Fitting a minibinder to an AIG1-type G domain

Let me begin with an arginine. It stood on a helix of the target, an AIG1-type G domain-containing protein from Cryptodira, and our starting design, a 65-residue minibinder, met it with backbone hydrogen bonds, a salt bridge and a leucine. Every structure I describe was predicted, and every effect was computed from those models rather than measured.

The target sequence: TNQALHSFCSEGAGAQGSSQDTWKFILVGKGGAGKSATGNTLLGKKEFESRLGAKPVTQACAAGSMRWSGRREVVVIDTPDVFCPAARDAGTCRELSRCIVLSAPGPHALLLVTQLGRYTAQDREAVSRVREVFGARAMKHMIVLFTRKEDLGGKVLHDYVKQKDNKDLKKLIARCRDRYCAFDNRATGEERDQQVMELMGIAETILQK

The starting design: MSEKQVEELREKYNFVDLARRYGYDPISKEEVERWAERIGNAPDEELEELLREFFEVLREAAERQ

This is the structural model for those sequences.
Amino acid sequence: TNQALHSFCSEGAGAQGSSQDTWKFILVGKGGAGKSATGNTLLGKKEFESRLGAKPVTQACAAGSMRWSGRREVVVIDTPDVFCPAARDAGTCRELSRCIVLSAPGPHALLLVTQLGRYTAQDREAVSRVREVFGARAMKHMIVLFTRKEDLGGKVLHDYVKQKDNKDLKKLIARCRDRYCAFDNRATGEERDQQVMELMGIAETILQK
Amino acid sequence: MSEKQVEELREKYNFVDLARRYGYDPISKEEVERWAERIGNAPDEELEELLREFFEVLREAAERQ
Repeated sequence: TNQALHSFCSEGAGAQGSSQDTWKFILVGKGGAGKSATGNTLLGKKEFESRLGAKPVTQACAAGSMRWSGRREVVVIDTPDVFCPAARDAGTCRELSRCIVLSAPGPHALLLVTQLGRYTAQDREAVSRVREVFGARAMKHMIVLFTRKEDLGGKVLHDYVKQKDNKDLKKLIARCRDRYCAFDNRATGEERDQQVMELMGIAETILQK
Repeated sequence: MSEKQVEELREKYNFVDLARRYGYDPISKEEVERWAERIGNAPDEELEELLREFFEVLREAAERQ
């Protein structure tokens, strides 16, 4: 609908209606890719516990929210490591079930979090699992979000993606219709805001088709 | 819940397209959170039925519009 597209420009317009402009993003990807840190950057606050290099410690799906552009509420669902092949036990199914419920009726976008320069077999397995859970149409709602943007060292992300020797990454990005961006999860203030604005602009394109 | 069971629910309910079809949430955020808590506290053998019940509630709410 056109209402989601107009909310970015209309400060003050939110006084007329309810807060029905809610977008739900689910963070997906392999353990250790930076999902929780990315969620915190997106929310602009430390909502999710972020652990450096930890093995899967059982954690629950969690949701946080923030207001974007006055009227739009953005809900971010952080996921534990439920998208790997080994994650098929009853506890994992429970948490996956909770993730599905928390993201309903969407998700409107699936944010595939992957580390810049480290797209591996585990990432491909996570993508495969996401497709099993959310269906093949999930790719139409997927945005590839690279962590460690600072590792570009001044190079342009687009050039990195196009020059990549990793054929699998190129295939993924093509399936996501070239929706990708990168976060420096250390960013604060205006730099953080610019990163979020870029992501939200990409998310808007999902609704337009 | 098994991989096959997840696939069957996915095919029946088409999770990703529901939000696009409506343009607004058919059930409240608070109700979604209560369902998530219910799922989190349920015995393992009840999970599939609770998910099925949730999606029927969601589908029915979506169809009322």

That arginine was the target's Arg94. Beyond it ran a largely nonpolar stretch, including Ile100, Val101 and Leu102, that led into a loop bearing Ala104 and Pro105. The binder's second and third helices lay along this surface, while its first helix reached the target's Val133 and Phe134. A script chose the substitutions, always applying them to the best design so far.

In the first trial, under Glu3Leu + Val32Lys, the predicted interface became stronger. Binder Glu3 had paired with target Arg88 but sat near the like-charged Glu132; leucine instead packed against the target's Cys93 and Leu96. Binder Lys32 left target Leu102 and hydrogen-bonded to the Ala104 backbone, despite the positive Lys24 nearby. Either change could have helped, and both were carried forward.

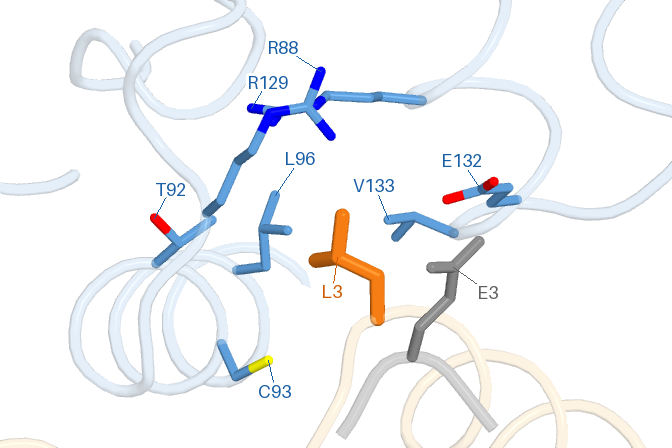
Glu3Leu, with the old side chain gray, the new one orange, and target residues including Arg88, Cys93 and Leu96 blue. The close-ups each come from a single predicted structure, whose polar contacts are dashed; only those that persist from model to model count as bonds in the text.

Leu3Met + Arg10Gln + Leu47Arg was likely, by prediction, to be detrimental to binding. Binder Leu47 had rested against target Arg94, and its replacement put two positive charges together. The pose shifted, and the binder backbone at Ile39 and Ala42 lost its hydrogen bonds to Arg94. I suspect repulsion, although binder Met3 also gave up target Cys93.

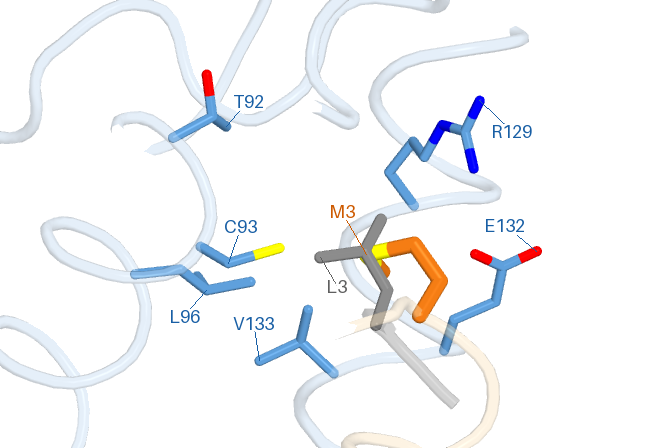
Leu3Met beside target Cys93, Leu96 and Val133.

With Val16Asp + Asp17Glu + Leu18Asn present, the binder's modelled hold stayed about the same. Its loop lost a salt bridge from position 17 to target Arg137, and packing from position 18 against target Pro107. Apparently those contacts contributed little, but with nothing gained, the substitutions were dropped.

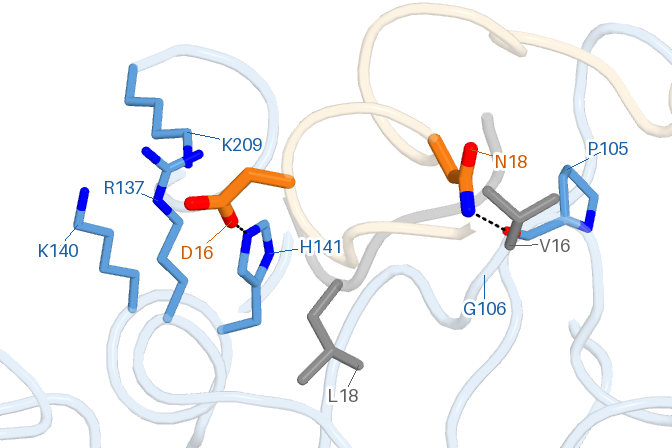
Leu18Asn and Val16Asp near target Pro105, Gly106 and Arg137, with the old binder laid onto the new pose.

As I read the prediction, Glu7Tyr + Leu18Gln was a non-event for binding. Binder Tyr7 settled against target Glu132 and Val133, while binder Gln18 let go of target Pro107. The effects may have cancelled, or both may have been small. Neither substitution was kept.

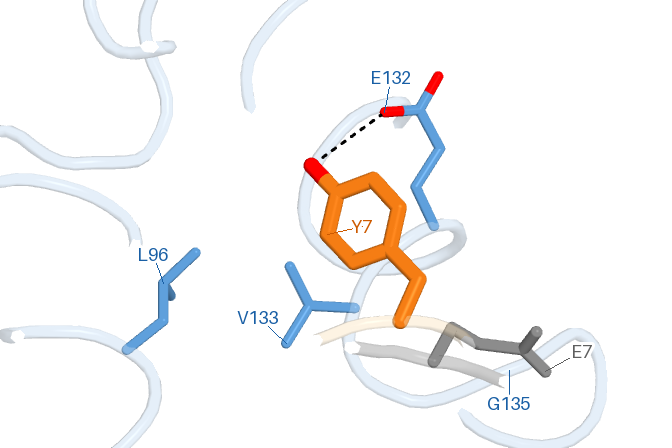
Glu7Tyr beside target Glu132 and Val133.

Under Tyr22Glu + Ile39Gln + Ala42Gln, the computed interface became far weaker, and the binder could no longer be placed reliably. Its Tyr22 had made no consistent contact, whereas its Ile39 and Ala42 had held target Arg94 through their backbones. Perhaps that turn was disturbed, but there were no trustworthy new contacts to tell us.

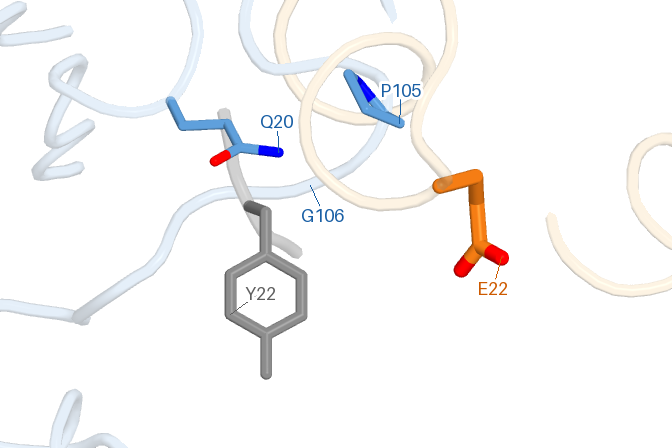
Tyr22Glu near target Gln20, Pro105 and Gly106, with the variant laid onto the earlier design's pose.

Relative to the best design so far, Met1Leu + Lys32Phe + Glu33Asn was predicted to be very detrimental. Binder positions 1 and 33 only grazed the target, before and after. Phe32 still touched target Ala104 but lost the hydrogen bond to it, along with the packing on Val101. That suggested the lysine's contacts outweighed the cost of lying near target Lys24.

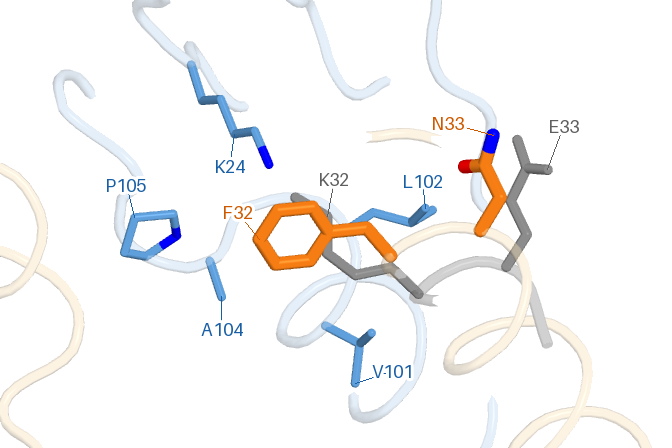
Lys32Phe and Glu33Asn beside target Lys24, Val101, Leu102 and Ala104.

Once Phe15Tyr + Val16Pro + Leu18Phe was in place, the predicted hold tightened greatly. Binder Phe15 had lacked a stable partner; tyrosine nestled among the target's Ile100, Pro105, Gly106 and Phe134 and hydrogen-bonded to Ser103, as suits a ring with a polar tip. Binder Pro16 met target Pro107 and Phe134, and binder Phe18 covered target Arg137, Ala138 and His141. The salt bridge from binder Asp17 disappeared, so close packing seemed to serve this loop better than charge pairing. All three substitutions were carried forward.

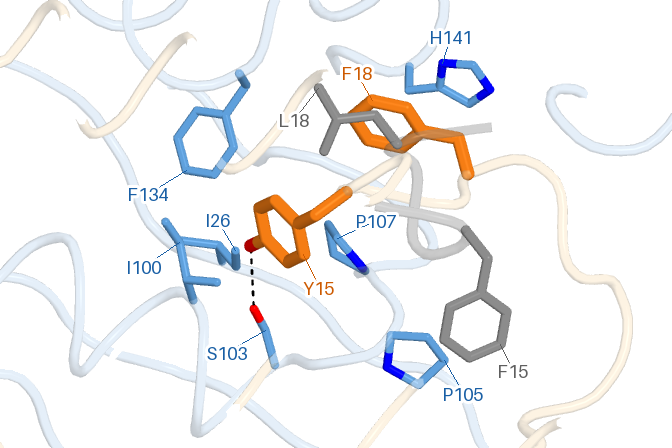
Phe15Tyr and Leu18Phe among target Ile100, Ser103, Phe134 and His141, with the old binder laid onto the new pose.

I took Arg10Tyr + Tyr24Arg + Ala36Val as a loss for predicted binding. Binder Arg10 had hydrogen-bonded to the backbone of target Val133, and the backbone of binder Ala36 to target Arg98. Their replacements offered only packing. A new hydrogen bond from binder Arg24 to target Gln20 apparently could not compensate.

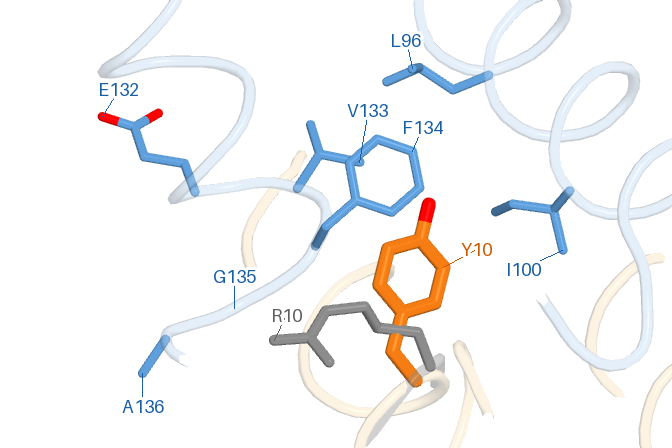
Arg10Tyr beside target Ile100, Val133 and Phe134.

Under Ser2Thr + Asp17Ser + Leu51Phe, the modelled interface weakened sharply. Binder Ser17 kept the backbone hydrogen bond to target Pro105 but stopped packing against it, and binder Phe51 reached target Val101 as well as Ser97. The binder's Val6, Arg10 and Tyr15 each lost some packing. The larger ring may have crowded the interface, though the contacts hardly explained so large a drop.

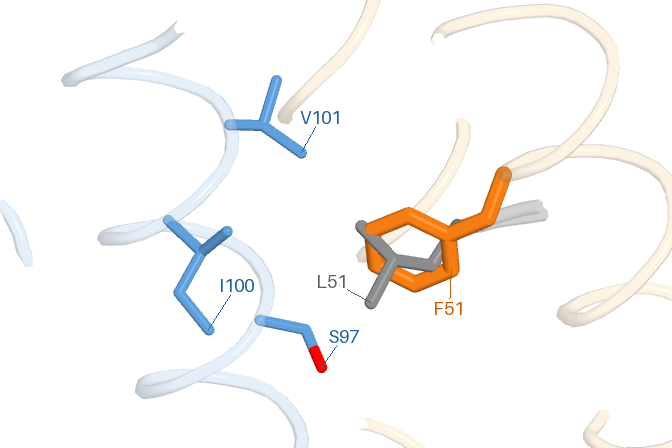
Leu51Phe beside target Ser97, Ile100 and Val101.

In the next trial, Phe18Val + Tyr24Ala was expected to harm binding. Binder position 24 was marginal either way, but Val18 lost the target's Arg137 and Ala138, touching His108 and His141. The pose moved, and binder Tyr15 came away from target Ile100 and Ser103. I inferred that the large ring at position 18 had helped seat the whole loop.

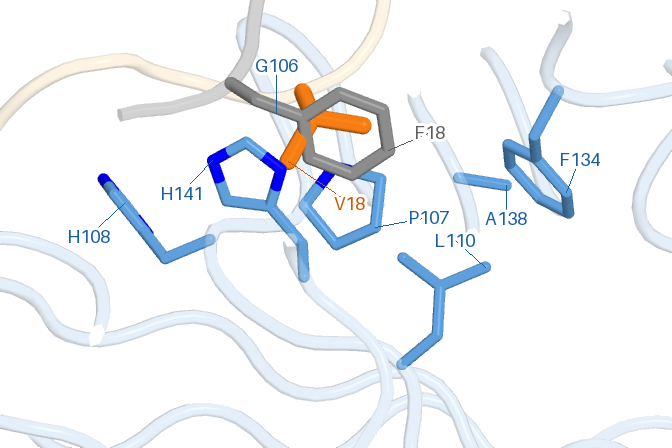
Phe18Val among target His108, Ala138 and His141.

With Arg21Asn + Lys32Met + Leu51Tyr present, the computed hold loosened greatly. Methionine lacks lysine's amino group, and binder position 32 again lost its hydrogen bond to target Ala104. Binder Tyr51 hydrogen-bonded to target Ser97, but the pose shifted and the binder's Val6, Arg10 and Pro16 shed contacts. Either position could have been responsible; binder Asn21 only skimmed the surface.

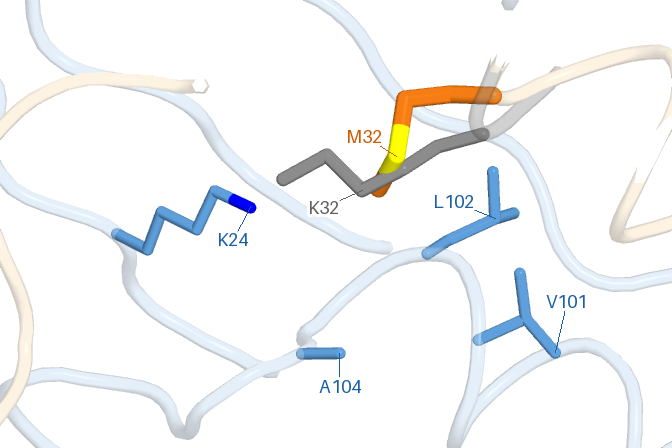
Lys32Met beside target Lys24, Val101, Leu102 and Ala104.

The way I saw it, Glu7Leu + Glu33Trp + Asp44Trp was a predicted loss for binding. All three new side chains found something to pack against, with Trp44 lying on target Ala90 and Cys93. However, the salt bridge from binder Asp44 to target Arg94 was gone, as was the backbone hydrogen bond between binder Asp17 and target Pro105. Extra nonpolar contact seemed a poor exchange.

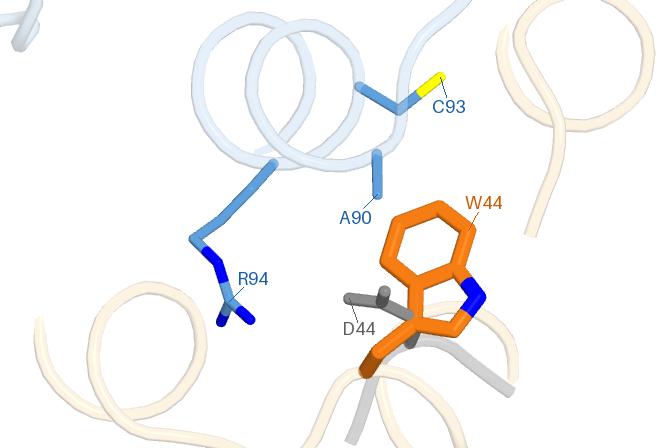
Asp44Trp beside target Ala90, Cys93 and Arg94.

Under Asp44Val + Leu58Gly, the predicted interface became much weaker. Valine kept contact with target Ala90 but had no charge to offer Arg94. Glycine removed the side chain that had leaned on target Pro105, and may also have loosened the binder's third helix. Meanwhile, binder Tyr15 lost the target's Ile100, Ser103 and Gly106.

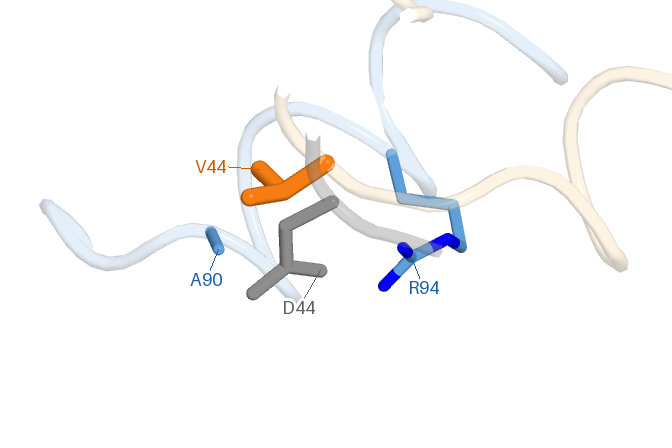
Asp44Val beside target Ala90 and Arg94.

Arg10Asn + Ile39Trp was likely, on the computation, to be highly detrimental. The shorter binder Asn10 made no hydrogen bond to the backbone of target Val133. Binder Trp39 gained a hydrogen bond to target Ser97 and packing on Val101, yet its neighbour Gly40 released target Arg94. Lost reach at one site and excess bulk at the other were both plausible causes.

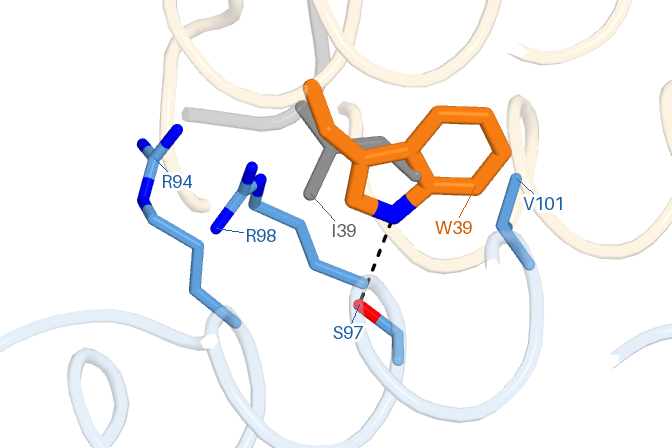
Ile39Trp among target Arg94, Ser97, Arg98 and Val101.

Given Ser2Thr + Val6Met + Glu7Lys, the binder's predicted hold tightened. Binder Val6 had packed only against target Cys93, whereas the longer, flexible methionine also reached Leu96, Ser97 and Ile100. Binder Tyr15 added target Ala104. Since binder positions 2 and 7 stayed peripheral, Met6 was the likeliest contributor, though it was never tested alone. All three were kept.

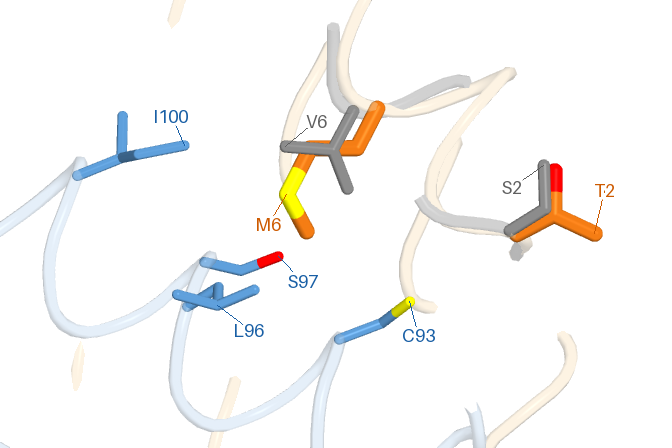
Val6Met and Ser2Thr beside target Cys93, Leu96, Ser97 and Ile100.

That gave the best design overall, with a confidently modelled interface and far better predicted binding than the start. It carried Ser2Thr + Glu3Leu + Val6Met + Glu7Lys + Phe15Tyr + Val16Pro + Leu18Phe + Val32Lys.

Its sequence: MTLKQMKELREKYNYPDFARRYGYDPISKEEKERWAERIGNAPDEELEELLREFFEVLREAAERQ

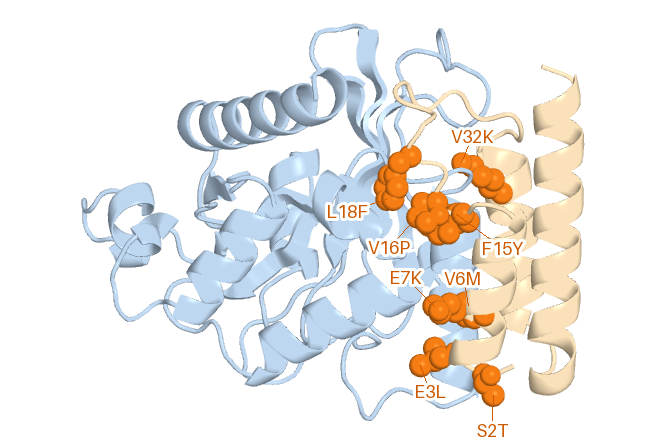
The whole final complex, with the target pale blue, the binder pale orange and side chains that differ from the start as orange spheres.

So what did this target want? Substitutions always came in groups, so each preference is an inference. In the binder's first helix, the predictions favored nonpolar Leu3 and Met6 around target Cys93, and a long hydrogen-bond donor, Arg10, reaching the backbone near target Val133. In the following loop they favored Tyr15, Pro16 and Phe18, rings that fitted between the target's Pro105 loop and its Phe134 and His141, with the tyrosine bonded to Ser103.

Further along the binder, they favored Lys32 as a donor to the backbone of target Ala104, and leucines at 51 and 58 against target Ser97 and Pro105. Designs fared worse in the predictions when they put aromatics at binder position 51, shrank 18 or 58, or replaced Arg10 or Lys32. As for the target's Arg94, the predictions favored leaving it cradled by the binder backbone at Ile39, Gly40 and Ala42, with an acidic Asp44, a nonpolar Leu47, and no added bulk or positive charge beside it.